# Review of a minibinder against a putative enzyme related to lactoylglutathione lyase

The target was a putative bacterial enzyme related to lactoylglutathione lyase.

Target sequence: MRISFSHTNIVAQDWKRLATFYTNVFGCTPKPPERDLAGDWLDRLTAIDSVHIRGIHLLLPGFDDTGPTLEIFQYDQQDTQARKAINTFGFGHIAFAVDDVDACLQKVLDHGGSTVGETVHGDVGGLGAIHLVYAKDPEGNIIEIQKWQD

Starting binder sequence: DDNYYTVIVNLNLSMGYIDKLTWYVDKSLSKDETKEYVKKMGESIAKDFLGLKDLDEAFDKYGDQFSSFFKEVFDWFDSLNPKNETEIYMYIN

Predicted structure:
Amino acid sequence: MRISFSHTNIVAQDWKRLATFYTNVFGCTPKPPERDLAGDWLDRLTAIDSVHIRGIHLLLPGFDDTGPTLEIFQYDQQDTQARKAINTFGFGHIAFAVDDVDACLQKVLDHGGSTVGETVHGDVGGLGAIHLVYAKDPEGNIIEIQKWQD
Amino acid sequence: DDNYYTVIVNLNLSMGYIDKLTWYVDKSLSKDETKEYVKKMGESIAKDFLGLKDLDEAFDKYGDQFSSFFKEVFDWFDSLNPKNETEIYMYIN
């Protein structure tokens, strides 16, 4: 059996706005086609009656066009999002390594995002210095922005 | 938008369900670049939606459907005044 990592998914309230955010802030790029999916097969797959999903995959920076993607899907049948803290059970966050943490955080804020906590400089168990912050996209999904010091 | 043609493929599986897949083709592409982009559309349909290895397997298994898809897209693109949007139905049985 061969296994490869394919994608991670975000369930969005507004997939177009969220895809634009990751494109503009983190340099993700749309990977066609745009999806508009429905049918009994999808109802069986999701266990949701008459489900309707729209969205797109985004290519992640640092990979070629065969690399893993960020899948952003919007369901017509939206469930209420529970408040998510940095330590809430489940998929926690995704991380981007950047050249300038403060500049990247400013882009997040300028595009409708927010912070979780403060930007810090740390020493990770003597492995080296790191500059990092936890932030949120416009829909409250948590992102780690990091830079390792050489 | 005004810089893109829109290609909508309604992929109908044997169970009567349609996946609506949309590509945007940059109008500034050369003819050769456009042919390559259309080839990538066919590859994506084969690999990502039909679970096939490549276009060779797609033509082996669904040759009539893929030949019709490529002919329809290329005929639309080669017309004198291509509409900004074309909608293609592809039936897999």

All structures and binding effects described here were predicted by computation, and none was measured experimentally.

## W23M

Methionine replaced Trp23, which sat on the binder's second strand and rested against Pro32 and Pro33 in a target loop. The change was predicted to destabilize the complex severely, and the starting sequence remained the working design. The variant could not be placed reliably on the target. A flat aromatic ring makes a good partner for proline, and a flexible methionine probably could not supply the same surface.

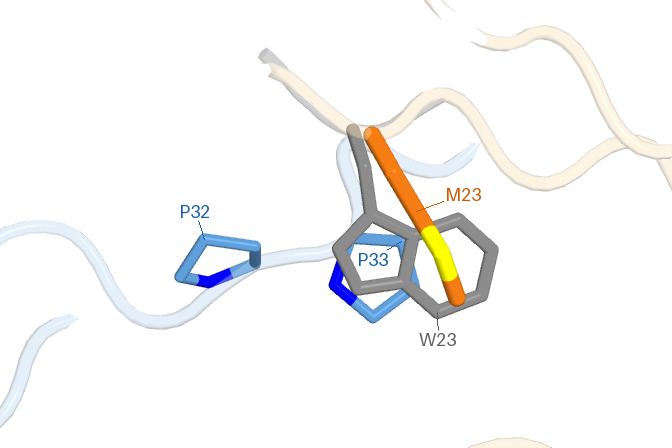
W23M laid onto the earlier design's pose near target Pro32 and Pro33, with the old side chain in gray, the new one in orange and target residues in blue. In every panel, a dashed line is a polar contact in that particular model; a bond that most other predictions lack is treated as absent in the text.

## M15T

The binder's loop residue Met15, which had no persistent contact with the target, became threonine. The predicted effect was negative, so methionine stayed. No dependable binding arrangement emerged, leaving no contacts to explain the loss. Threonine branches close to the backbone and may have favored an unsuitable loop shape.

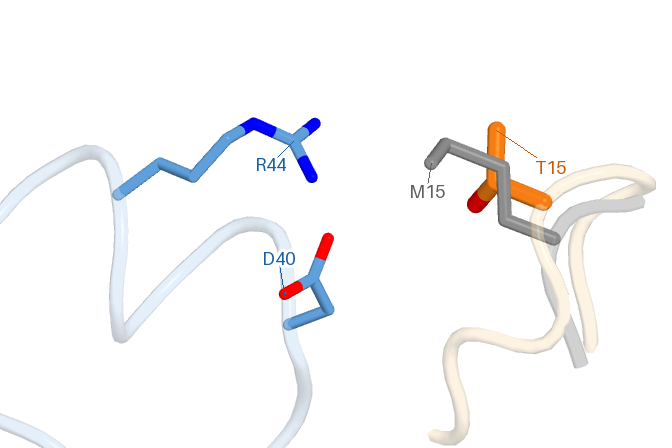
M15T on the binder, with target Asp40 and Arg44.

## N84Q

Asn84, another binder loop residue without a lasting target contact, was lengthened to glutamine. This was predicted to improve binding, and the variant became the working design. Gln84 did not engage the target either, while binder Tyr17 lost its packing against target Gly39 and Asp40. The contacts did not account for the gain.

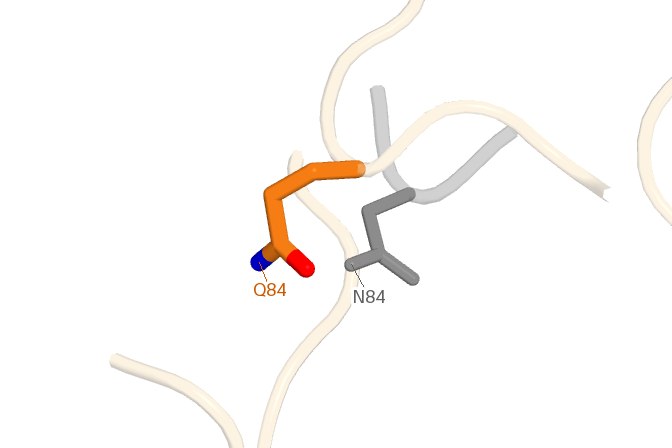
N84Q on the binder, with no target residue near enough to draw.

## Y24V

On the binder's second strand, Tyr24 lay against target Glu34 and hydrogen-bonded to it. Substituting valine brought a large predicted loss, and the change was dropped. The binder's position on the target became uncertain. Valine is short and has no hydroxyl, so it probably could preserve neither the hydrogen bond nor the packing at this end of the strand.

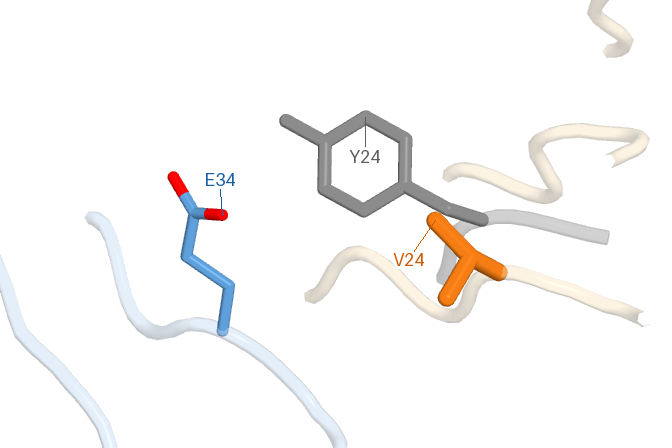
Y24V beside target Glu34.

## I18E

Glutamate replaced Ile18, a second-strand binder residue that only grazed target Asp36 and Ala38. The change was predicted to stabilize the complex substantially and joined N84Q in the working design.

Glu18 formed a backbone-to-backbone hydrogen bond with target Ala38, and its neighbors gained interactions too. Binder Tyr17 hydrogen-bonded to target Arg35, while binder Asp19 made a salt bridge with that arginine and a hydrogen bond to the backbone of target Asp36. The glutamate had no salt bridge of its own, so the likely benefit was a better seating of the whole strand along the target's strand.

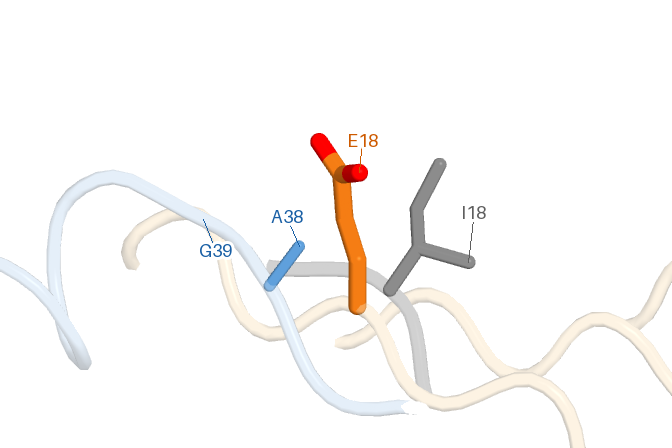
I18E alongside target Ala38 and Gly39.

## E18F

The binder's new Glu18, with its backbone bond to target Ala38, was exchanged for phenylalanine. The predicted effect was strongly negative, and glutamate was kept. Phe18 merely brushed target Ala38 and Trp41. The backbone bond disappeared, as did the polar links from binder Tyr17 and Asp19 to target Arg35 and Asp36. Taken with the original isoleucine, this suggested that bulky hydrophobic residues here discouraged close strand pairing.

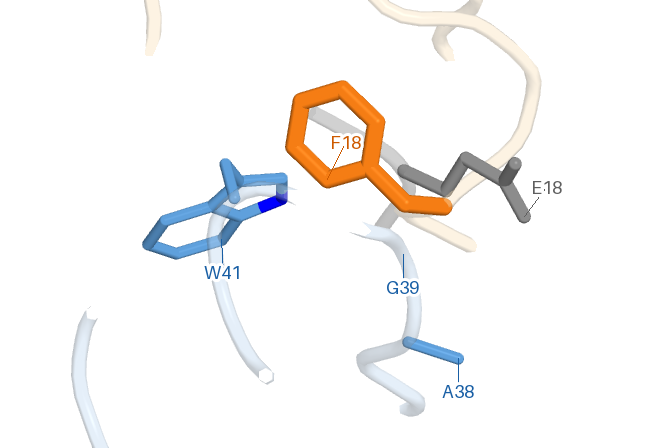
E18F with target Ala38, Gly39 and Trp41.

## K20Y

Lys20, in the middle of the binder's second strand, leaned against target Asp36 and paired with it through the backbone. A change to tyrosine was predicted to impair binding greatly and was not retained. Tyr20 kept both interactions, so the contacts alone did not explain the result. One possibility was that lysine's positive charge complemented the acidic Asp36 even without a defined salt bridge.

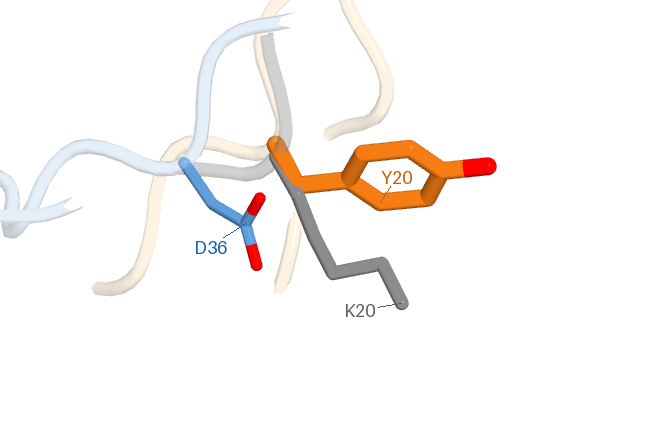
K20Y opposite target Asp36.

## D19S

Serine replaced the binder's second-strand Asp19, which had a salt bridge to target Arg35, a hydrogen bond to the backbone of target Asp36 and contact with target Leu37. The result was a predicted loss, and aspartate stayed. Ser19 made only glancing contact with Asp36 and Leu37, and binder Tyr17 lost its hydrogen bond to Arg35. The carboxylate had probably held the arginine where the tyrosine could reach it, a role that a short, neutral side chain could not fill.

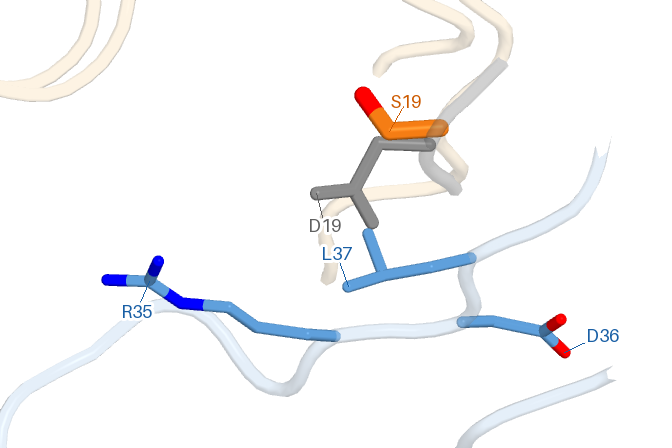
D19S with target Arg35, Asp36 and Leu37.

## Y17F

Binder Tyr17, early in the second strand, hydrogen-bonded to target Arg35 and rested against target Trp41. Removing its hydroxyl by a change to phenylalanine was predicted to destabilize the complex, so tyrosine was retained. Phe17 still met Trp41 but no longer bonded to Arg35. Because the ring contact survived, the missing hydrogen bond was the likeliest cause.

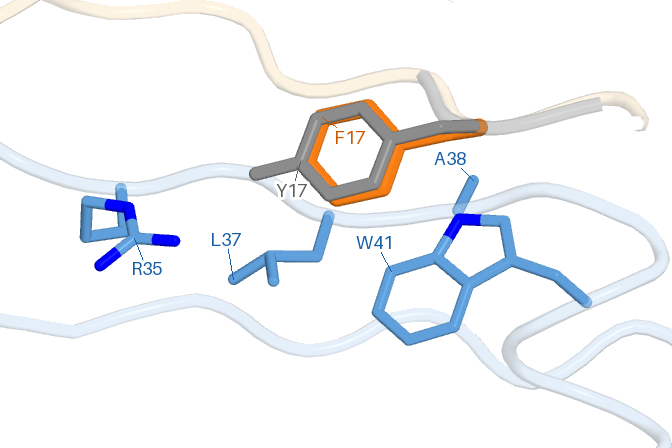
Y17F among target Arg35, Leu37, Ala38 and Trp41.

## L21P

Proline took the place of Leu21, a second-strand binder residue in contact with target Pro33. A large predicted loss followed, and the working design kept leucine. Pro21 still contacted Pro33. Binder Gly16 even gained a backbone hydrogen bond with target Asp40, and binder Tyr17 gained packing with target Leu37, so the contacts did not explain the loss. Proline lacks an amide hydrogen and restricts backbone angles, and it may have strained the strand within the binder's own fold.

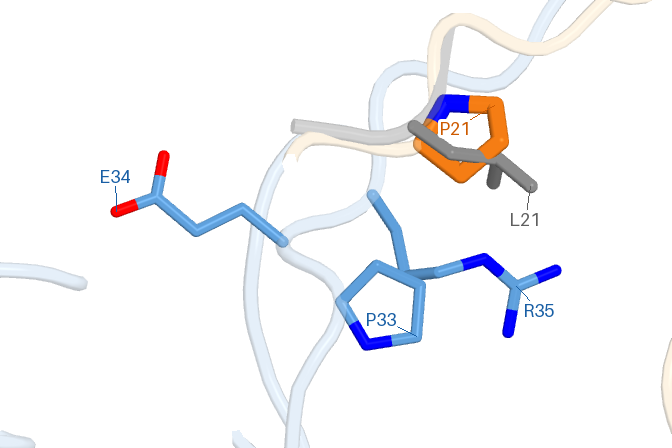
L21P near target Pro33, Glu34 and Arg35.

## M15N

In the working design, the binder's loop residue Met15 now lightly touched Trp41 and Arg44 in a target helix. It was changed to asparagine. The predicted effect was positive, and M15N was carried forward with I18E and N84Q.

Asn15 settled against Trp41, and its backbone hydrogen-bonded to Arg44. Binder Gly16 gained backbone bonds with target Asp40 and Trp41, and binder Tyr17 came into contact with target Leu37. Asparagine readily adopts turn conformations that are difficult for threonine, which may have let the loop approach the helix. The earlier M15T variant had been made from the starting sequence, however, so the comparison was indirect.

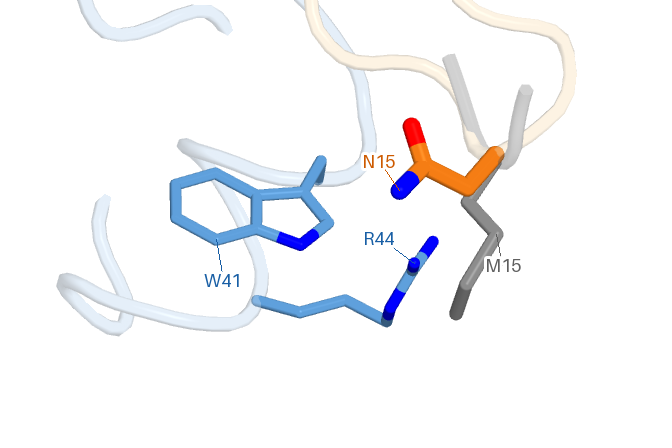
M15N beside target Trp41 and Arg44.

## G63P

Gly63, in the binder's third helix, had no regular contact with the target and was changed to proline. Predicted binding was essentially unchanged, and the variant was not adopted. Pro63 also stayed clear of the interface. Although proline often disrupts helices, any local effect here apparently did not reach the binding strand.

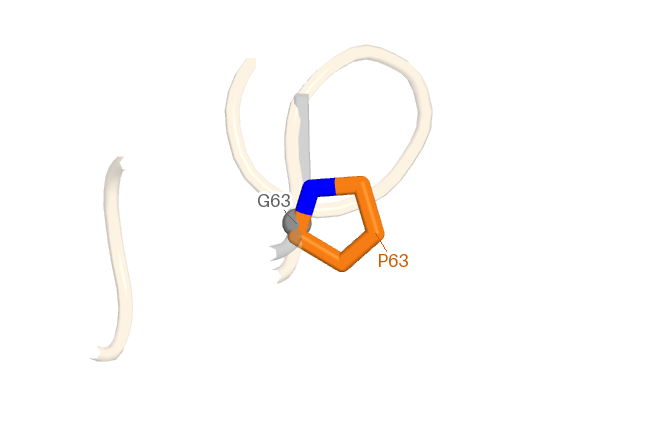
G63P on the binder, with no target residue close enough to show.

## S44F

Phenylalanine replaced Ser44, which sat in the binder's first helix and just reached target Pro33. This was predicted to impair binding, and serine was kept. Phe44 made fuller contact with Pro33, but binder Phe49 lost its own contact with that proline. The new ring seemed to compete for a surface that was already well served.

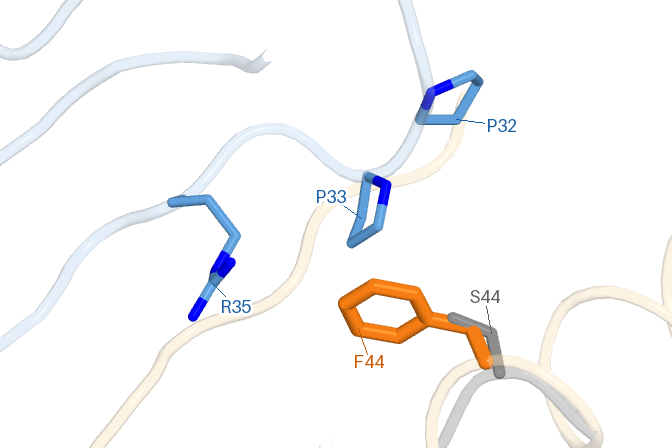
S44F with target Pro32, Pro33 and Arg35.

## T86K

Thr86, on the binder's third strand and without a consistent target partner, became lysine. The predicted effect was about neutral, so the working design kept threonine. Lys86 found no partner either, and its added charge was probably too far from the site to matter.

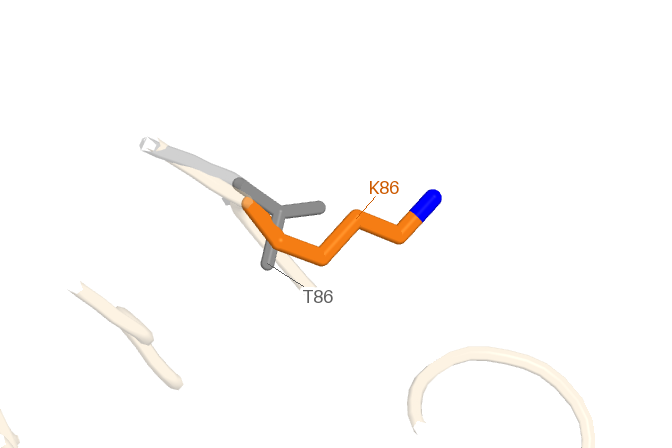
T86K on the binder, with no target residue within drawing range.

## K83E

The charge of binder Lys83, a loop residue with no sustained target contact, was reversed by a change to glutamate. There was no clear predicted gain or loss, and the change was set aside. Glu83 likewise remained outside the interface, suggesting that charge at this position had little bearing on the complex.

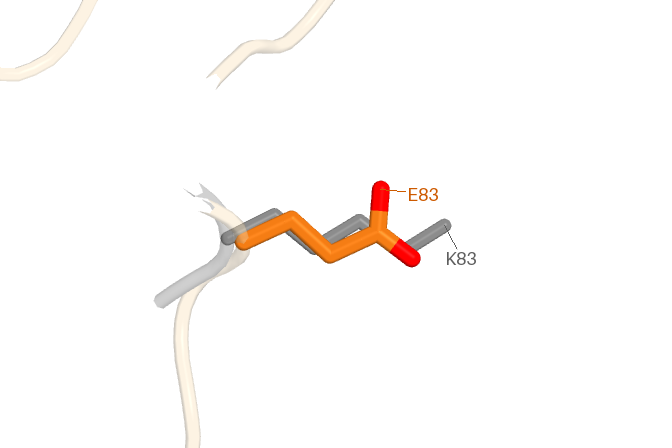
K83E on the binder, with no target residue nearby to display.

## W23S

The binder's second-strand Trp23, still lying against target Pro32 and Pro33, was reduced to serine. The variant showed a predicted loss, and tryptophan stayed. Ser23 only skimmed the prolines, consistent with their needing a broad ring as a partner. The penalty was smaller than for W23M, perhaps because the working design had since gained other anchors, so it did not establish that serine suited the position better than methionine.

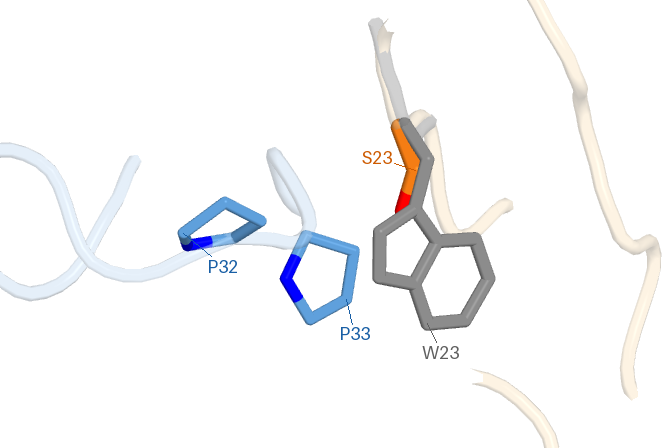
W23S next to target Pro32 and Pro33.

## K20W

Tryptophan replaced the binder's second-strand Lys20, which still touched target Asp36 and shared a backbone hydrogen bond with it. The change was predicted to destabilize the complex sharply and was rejected. Trp20 preserved those interactions, but binder Asn15 lost its bond to target Arg44, and binder Gly16 lost its bonds to target Asp40 and Trp41. Both aromatic replacements of Lys20 had removed a positive charge and added rigid bulk. Either could have been responsible, and the variants did not separate them.

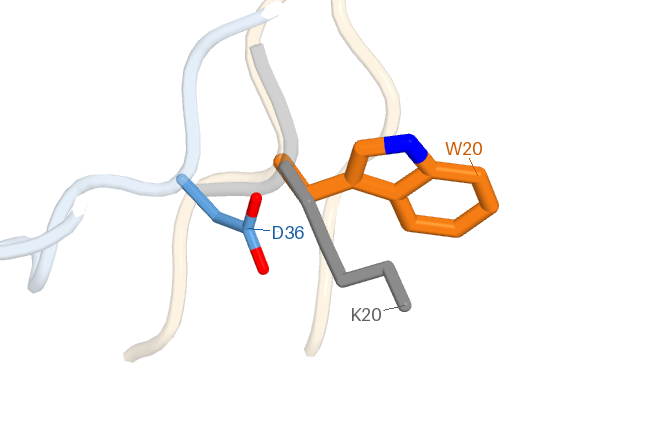
K20W opposite target Asp36.

## The design with M15N/I18E/N84Q

The best design overall carried M15N/I18E/N84Q. It showed a large predicted gain over the starting binder, and its interface was modelled with confidence.

Final binder sequence: DDNYYTVIVNLNLSNGYEDKLTWYVDKSLSKDETKEYVKKMGESIAKDFLGLKDLDEAFDKYGDQFSSFFKEVFDWFDSLNPKQETEIYMYIN

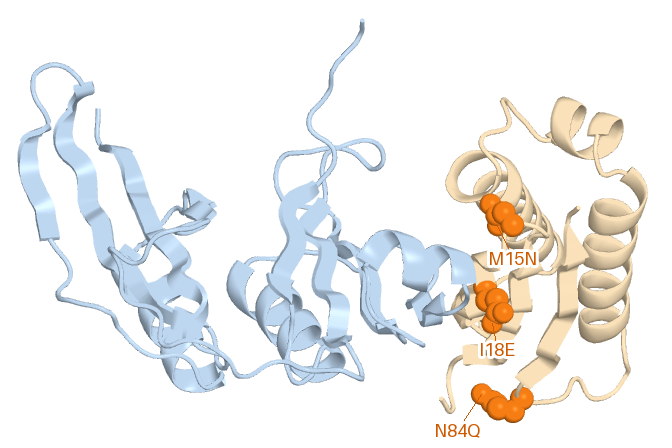
The whole final complex, with the target in pale blue, the binder in pale orange and the side chains of M15N/I18E/N84Q as orange spheres.

## What the predictions favored for this target

The predictions favored a binder strand that paired through its backbone with the target's strand. Binder Glu18, Lys20 and Thr22 bonded to target Ala38, Asp36 and Glu34, respectively. Binder Asn15 and Gly16 extended the contact to target Asp40, Trp41 and Arg44, probably helped by their ease in forming turns.

Along that strand, the preferred binder side chains were a hydroxyl-bearing ring at 17 and a carboxylate at 19, both engaging target Arg35, with glutamate at 18 and a flexible, positive lysine at 20. At the other end, the models favored hydrophobic cover for target Pro33 from binder Leu21, Trp23 and Phe49, with the tryptophan also spanning target Pro32. Binder Tyr24 supplied both a ring and a hydrogen bond for target Glu34.

The binder changes to avoid, by these predictions, were threonine at 15, bulky hydrophobic residues at 18, aromatics at 20, proline at 21 and a competing ring at 44. Removing the hydroxyl at 17, the carboxylate at 19 or the rings at 23 and 24 also brought predicted losses. Changes away from the interface were mostly neutral, apart from the unexplained predicted gain from N84Q.